# Reshaping a minibinder against a family I36 peptidase inhibitor

The surface this binder covers is a patch of strands and loops, with a short stretch of helix at its edge. Leucine, phenylalanine and alanine side chains make much of it hydrophobic, while polar and charged groups lie around them. It belongs to our target, a peptidase inhibitor family I36 protein from Actinomycetes.

Target sequence: MSDNEPKLIYGQGAEACPEGNFCLYRASNFNAGQTPGRGDKILAIPSGVYVNDFSEYGFDHSGDGVSAVVNNTAEDNALFSAANQQGHSLPVDRAASIADLRQIPMAGSPNGSWNDQAQSALAARFVGNLRVDQELRGHWAEGPGHAYSGLRS

Starting minibinder, 68 residues: MTAKEFERILEKNDPAEAAILKKEIEELGLTFEEVFEEIAPYLQPNIGPDAMMFQLKSFLKKVKEARQ

Predicted structure:
Amino acid sequence: MSDNEPKLIYGQGAEACPEGNFCLYRASNFNAGQTPGRGDKILAIPSGVYVNDFSEYGFDHSGDGVSAVVNNTAEDNALFSAANQQGHSLPVDRAASIADLRQIPMAGSPNGSWNDQAQSALAARFVGNLRVDQELRGHWAEGPGHAYSGLRS
Amino acid sequence: MTAKEFERILEKNDPAEAAILKKEIEELGLTFEEVFEEIAPYLQPNIGPDAMMFQLKSFLKKVKEARQ
Repeated sequence: MSDNEPKLIYGQGAEACPEGNFCLYRASNFNAGQTPGRGDKILAIPSGVYVNDFSEYGFDHSGDGVSAVVNNTAEDNALFSAANQQGHSLPVDRAASIADLRQIPMAGSPNGSWNDQAQSALAARFVGNLRVDQELRGHWAEGPGHAYSGLRS
Repeated sequence: MTAKEFERILEKNDPAEAAILKKEIEELGLTFEEVFEEIAPYLQPNIGPDAMMFQLKSFLKKVKEARQ
């Protein structure tokens, strides 16, 4: 069950991305050159939430796409060049930001870069008790028994 | 999807990166099958090969962090 839904807000500056959100900015430099006092569109995606198609939130497929991102979550996220997490990926690690996607090359991109190319997003949220993690932590904490022998699920 | 199908998809998508990740799995003392079983729920719905690669890389990063 999702905690929150993605929201379209207006703002400028990386600080406009609410804590706990992965934010997509309409213009480069976090909308800094956009309407003074208002900024421009920001899609704020809550922690752990998938977005399958940015066009459903008012982002254009071709001319009004994503130009900057802020990952203000504790999770790594990624952008994808097609809807439904298809196409090429661009990782955006937790607490990272990219002010100008024009600076990030993308193979096969119509404009040579990730600018305006992202169509979907995915958060790497591994919740619950990961058996591999628990087994290794317990085993590792008790001694030098490296798990070269593998783990039970 | 099976672990063998997943491995094939990664190798087709980016054989150099797949090789690096399989080596990382080995160095962590894990089998590819064990890792697949842990991340399989996060490969649904049917996401693209690059998204699958991202999830695998993110999971291995989390395992490494937990060992610190």

The binder's fourth helix supplies most of the starting interface. Its Ala51, Phe54, Gln55 and Phe59 lie across a patch that includes target Ala78, Phe80, Leu122 and Phe126. Helix 3 and the loop leading into helix 4 add further contacts.

Nothing here has been tested at the bench: all structures and effects on binding are computed. Each mutant is built from and compared with the reference, meaning the best design so far.

## Y42L

Replacing Tyr42 in helix 3 with leucine gives a large predicted loss. The tyrosine rests against target Phe126 and hydrogen-bonds to the backbone of Val127. Leucine touches target Arg125 and Phe126 but makes no such bond. It also lacks the reach and flat face of a ring, which may be what this loop favors, although this mutant alone cannot separate ring from hydroxyl. Tyr42 stays.

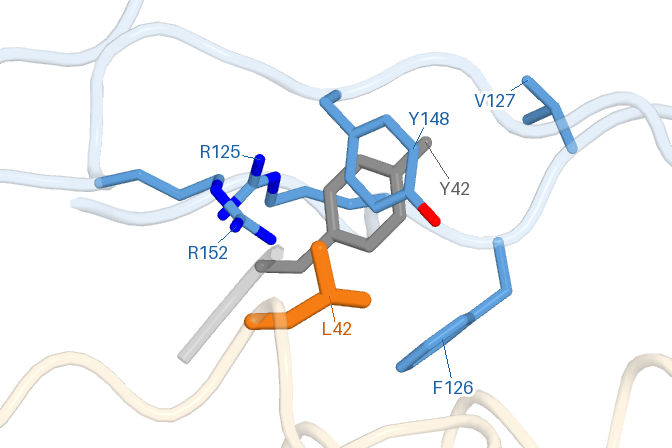
Y42L near target Arg125, Phe126 and Val127, with the old side chain in gray, the new one in orange and target residues in blue. Here and below, any dashes link polar atoms that lie close in one sampled model; the discussion ignores those that don't recur across predictions.

## Q55M

With methionine in place of Gln55 in helix 4, the modelled interface improves. Glutamine contacts only target Leu122, whereas methionine also reaches Ala124 and Phe126. A flexible, nonpolar chain probably suits this hydrophobic surface better than an amide, which must shed water to be buried. Q55M enters the reference.

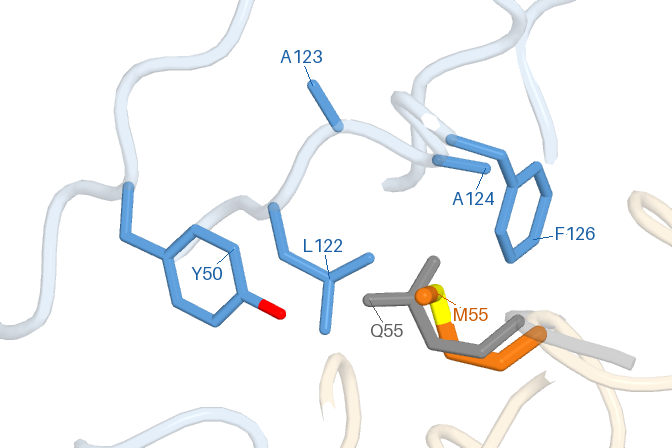
Q55M beside target Leu122, Ala124 and Phe126.

## F54Y

Adding a hydroxyl to Phe54 in helix 4 is predicted to diminish binding sharply. The phenylalanine sits among target Asp76, Asn77, Ala78, Pro91, Leu122 and Ala124. Tyrosine loses Ala124 but hydrogen-bonds to Asp93 and the Asn77 backbone, and binder Lys62 gains contact with target Phe126. The new bonds may not repay the cost of fitting a polar group into a snug site. The change is dropped.

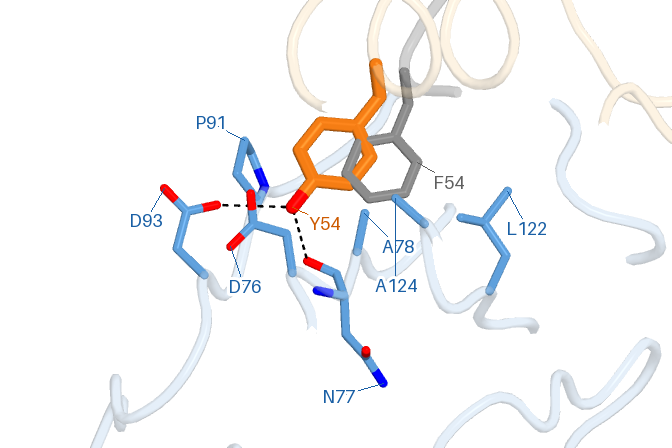
F54Y among target Asn77, Ala78, Asp93 and Ala124.

## F54I

Isoleucine at the same position has a strongly negative predicted effect. It contacts target Ala78, Phe80 and Leu122, giving up Asp76, Asn77, Pro91 and Ala124. The binder shifts and picks up other contacts, but binder Tyr42 and Gly48 lose their hydrogen bonds to the backbones of target Val127 and Gln85. A short, branched side chain seems unable to fill the ring's place, and the reference keeps Phe54.

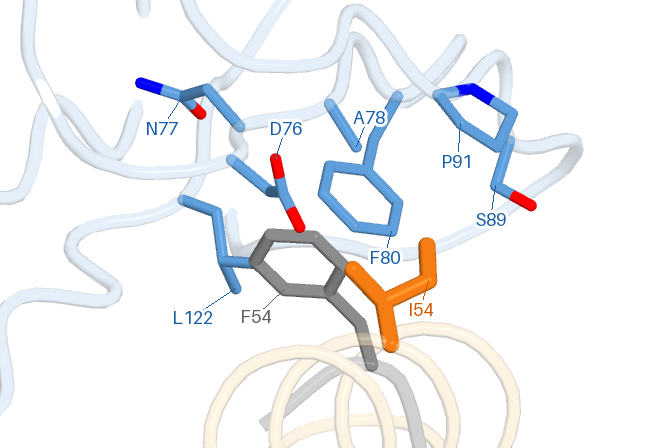
F54I with target Ala78, Phe80, Pro91 and Leu122.

## E38Q/S58A

Changing Glu38 in helix 3 to glutamine and Ser58 in helix 4 to alanine yields a predicted gain. The glutamate lies against target Arg131 and Val132 and hydrogen-bonds to their backbone, while the glutamine finds no lasting partner. Ser58 only grazes target Asp76, Ala124 and Phe126, whereas alanine settles against Phe126. Binder Ala51 also comes back into contact with target Gln85.

A methyl group may suit the aromatic neighbor better than a hydroxyl, or removing a charge may help, but neither change is tested alone. Both are carried forward.

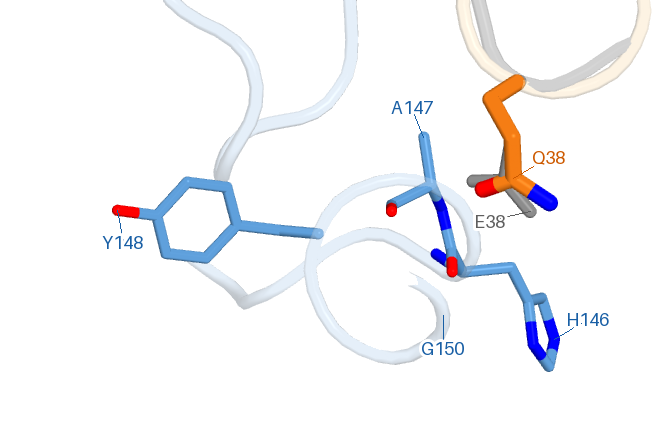
E38Q near target His146, Ala147 and Tyr148, with the old binder laid onto the new pose.

## L30F

Phenylalanine in place of the loop residue Leu30 leaves predicted binding about the same. Leucine has no consistent target contact in the current reference. The larger ring reaches target Leu136, while binder Ala51 loses touch with target Gln85. An extra contact at the rim evidently need not bring a net benefit, and Leu30 is retained.

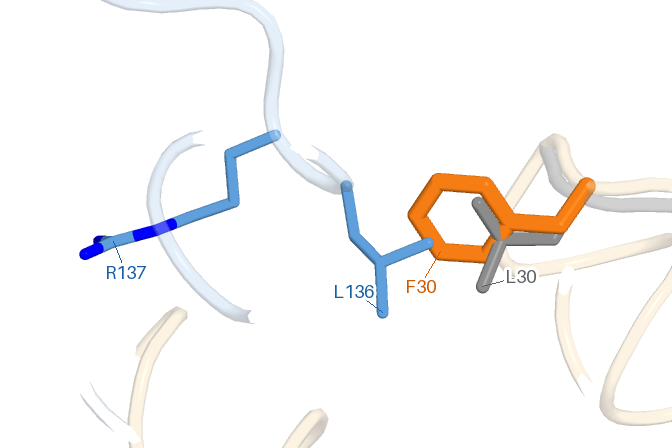
L30F near target Leu136 and Arg137, with the old binder laid onto the new pose.

## F54L

When Phe54 becomes leucine, the modelled interface deteriorates severely. In the reference the ring meets target Asp76, Asn77, Ala78 and Ala124. The mutant cannot be placed reliably on the target, so its contacts cannot be read. Since leucine is also nonpolar, the result suggests that this site needs size and shape as well as hydrophobicity. The reference stands.

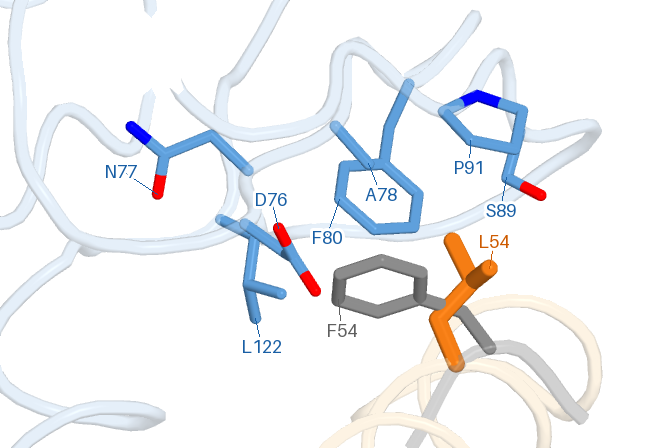
F54L with target Asp76, Asn77, Ala78 and Leu122.

## F54K

Lysine at position 54 is predicted to be very harmful. The ring's fit against target Ala78 and its neighbors gives way to a complex too uncertain to interpret. Target Asp76 might look like a partner for a positive charge, but a thin, charged chain is probably a poor substitute for a broad nonpolar face. Phe54 remains.

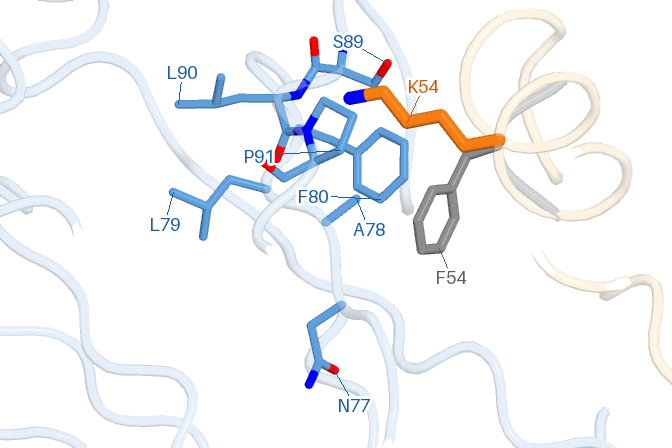
F54K near target Asn77, Ala78, Phe80 and Pro91, with the mutant laid onto the earlier design's pose.

## P41V

Swapping Pro41 in helix 3 for valine has a neutral predicted effect. Neither residue makes a persistent contact with the target, and elsewhere binder Ala51 loses its contact with target Gln85. Removing a proline can steady a helix, but no benefit shows here, so the change is not kept.

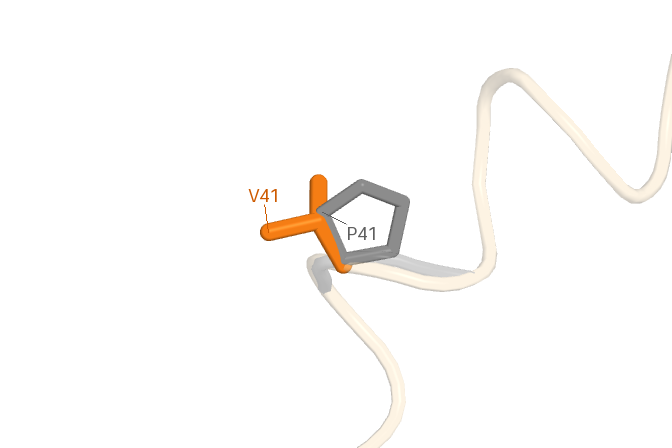
P41V, with the old binder laid onto the new pose and no target residue close enough to draw.

## A51S

A large predicted loss follows when Ala51 in helix 4 becomes serine. The alanine's methyl group nestles against target Phe80 and Gln85, whereas the serine mutant has no trustworthy binding arrangement. A plausible reason is that the hydroxyl would be buried beside an aromatic ring without a good hydrogen-bond partner. Ala51 stays.

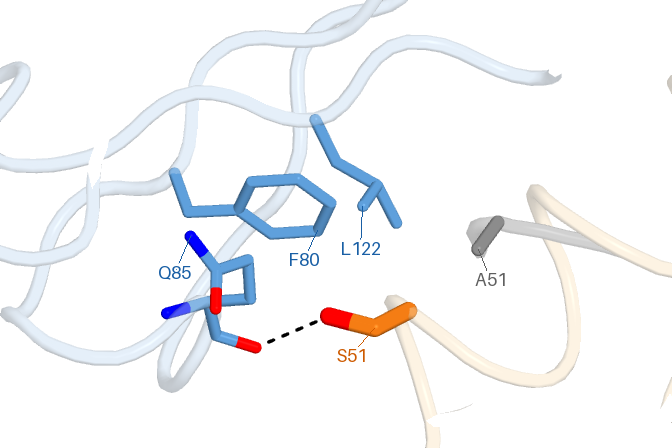
A51S beside target Phe80, Gln85 and Leu122.

## Y42Q/F59Y

Glutamine at position 42 in helix 3, together with tyrosine at position 59 in helix 4, is predicted to diminish binding. In the current reference, Tyr42 touches target Arg125, Phe126, Leu130 and Ala147, of which glutamine keeps only Phe126. Tyr59 preserves the contact of Phe59 with target Phe126 and adds Leu130. The binder moves, and its Ala51 parts from target Gln85.

Losing the ring at position 42 is a reasonable suspect, but the two changes cannot be separated. Neither is adopted.

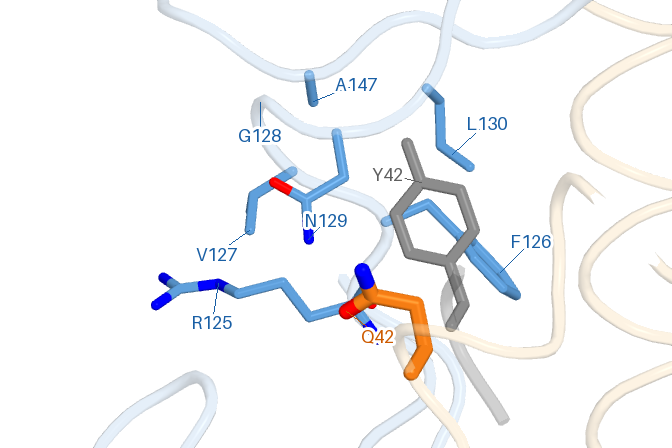
Y42Q with target Arg125, Phe126, Leu130 and Ala147.

## I47Q

Glutamine in place of Ile47, in the loop before helix 4, is predicted to be harmless but no real help. Both side chains lean on target Gln85, and glutamine adds a hydrogen bond to it. Binder Phe54 gains contact with target Leu122, while binder Gln44 loses its hydrogen bond to target Tyr50. These differences may roughly cancel, and the reference keeps Ile47.

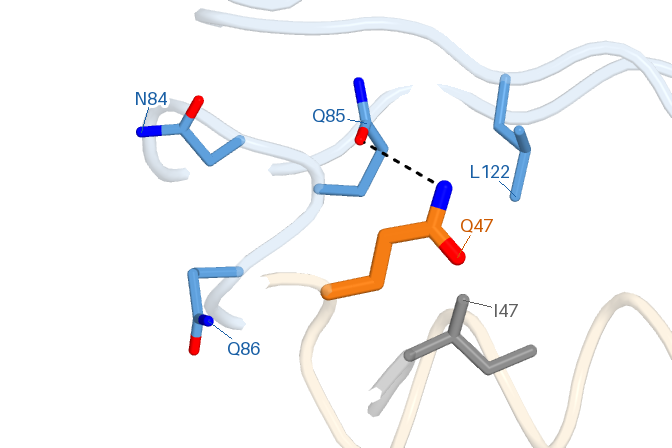
I47Q beside target Asn84, Gln85 and Gln86.

## N46T/A58L

Threonine for the loop residue Asn46, combined with leucine for Ala58 in helix 4, makes the modelled interface deteriorate greatly. Position 46 keeps its backbone hydrogen bond to target Gln86 and now touches Asn84. Leu58 contacts target Asp76 as well as Phe126.

The binder is displaced, however. Its Lys62 gains a salt bridge to target Glu75, but its Gln44, Asp50 and Ala51 lose interactions with target Tyr50, His88 and Gln85, respectively. The bulkier leucine may wedge the helix out of position, though the threonine could also contribute. Both changes are dropped.

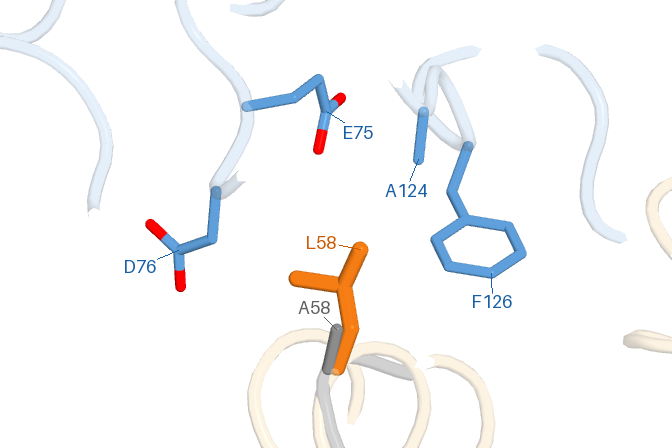
A58L near target Glu75, Asp76 and Phe126, with the old binder laid onto the new pose.

## Y42F

Removing the hydroxyl from Tyr42 leaves the modelled interface about as good as before. Phenylalanine keeps target Phe126 and touches Val127 in place of Arg125, Leu130 and Ala147. Set beside the large predicted loss with leucine, this suggests that the aromatic ring matters more than the hydroxyl. The reference is unchanged.

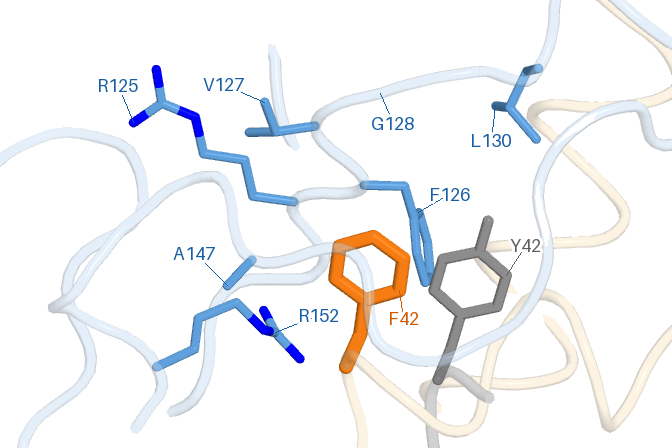
Y42F beside target Arg125, Phe126, Val127 and Leu130.

## L43Q

The predicted effect of turning Leu43, just after helix 3, into glutamine is negative. Neither side chain holds a stable contact with the target, so direct contacts do not explain the result. The binder shifts, with its Asp50 no longer resting on target Ser89 nor its Ala51 on Gln85. Leucine may support the binder's own structure, and it is retained.

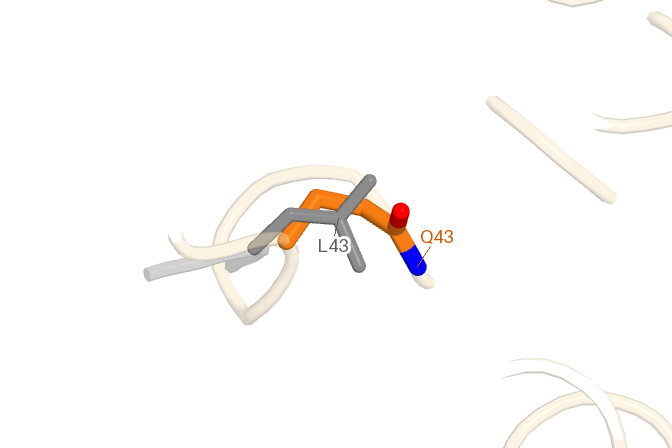
L43Q, with no target residue near enough to be shown.

## Q44P

Proline in place of Gln44, in the same loop, is predicted to boost binding. Glutamine lies against target Tyr50 and hydrogen-bonds to Tyr50 and Gln85. Proline gives up those bonds but touches both Tyr50 and Leu122, and binder Phe54 also gains contact with target Leu122. The compact ring probably extends the hydrophobic interface, and it may stiffen the loop in a useful shape. Q44P joins the reference.

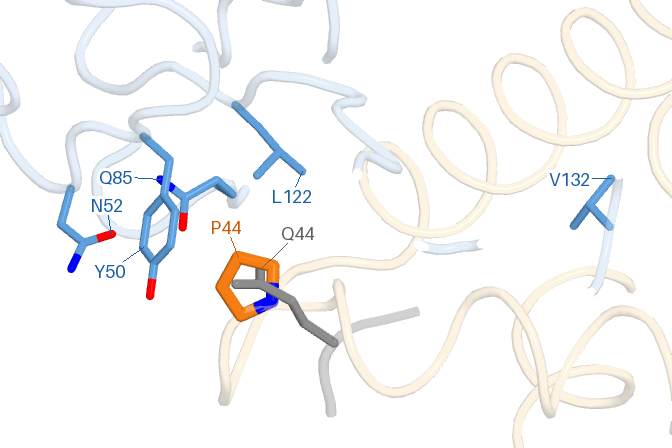
Q44P with target Tyr50, Gln85 and Leu122.

## R67H

Histidine for Arg67, near the end of helix 4, brings neither a predicted gain nor a loss. The binder's placement shifts, but neither residue engages the target in a sustained way, which fits a position outside the interface. Arg67 stays.

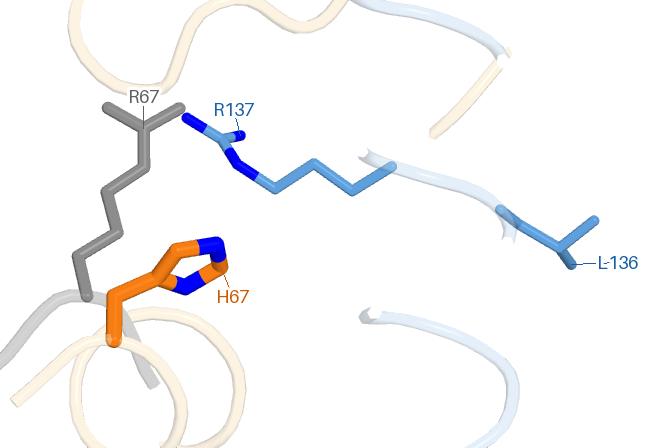
R67H with target Leu136 and Arg137.

## The resulting design: E38Q/Q44P/Q55M/S58A

The best design overall carries these four changes. It shows a large predicted gain over the start, and its interface is modelled with confidence.

Final sequence: MTAKEFERILEKNDPAEAAILKKEIEELGLTFEEVFEQIAPYLPPNIGPDAMMFMLKAFLKKVKEARQ

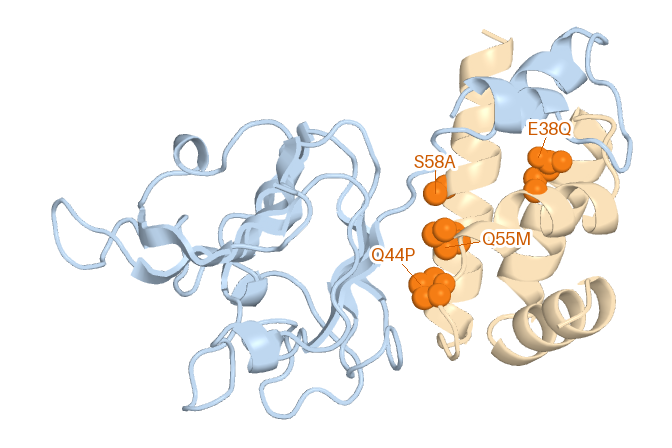
The whole final complex, with the target in pale blue, the binder in pale orange and the side chains that differ from the start as orange spheres.

## What this target wants from a binder

The predictions favor a closely fitted nonpolar face on helix 4. Binder position 54 calls for phenylalanine, lying against target Asp76, Asn77, Ala78, Leu122 and Ala124. Alanine suits position 51 beside target Phe80, and methionine at 55 spans target Leu122, Ala124 and Phe126. Alanine at 58 and glutamine at 38 are supported only as a pair, and Ala58 has no steady target contact in the final model.

Around this core, the models prefer an aromatic ring at binder position 42, which joins Ile39 and Phe59 around target Phe126. In the binder loop they favor leucine at 43 and proline at 44, the latter facing target Tyr50 and Leu122. Polar contacts complete the border. The backbones of binder Asn46 and Gly48 hydrogen-bond to target Gln86 and Gln85, and binder Asp50 to the backbone of target Ser89. Binder Lys61 pairs with target Asp76 and Asp93, and binder Glu65 with target Arg94, though no mutant isolates the worth of these polar contacts.

The predictions argue against adding polarity at binder positions 51 and 54, against trading the rings at 42 and 54 for aliphatic chains and, more tentatively, against bulk at 58. Positions 30, 41, 47 and 67 tolerate the changes tried without benefit. On this surface, predicted binding responds better to well-shaped hydrophobic contact than to additional hydrogen bonds.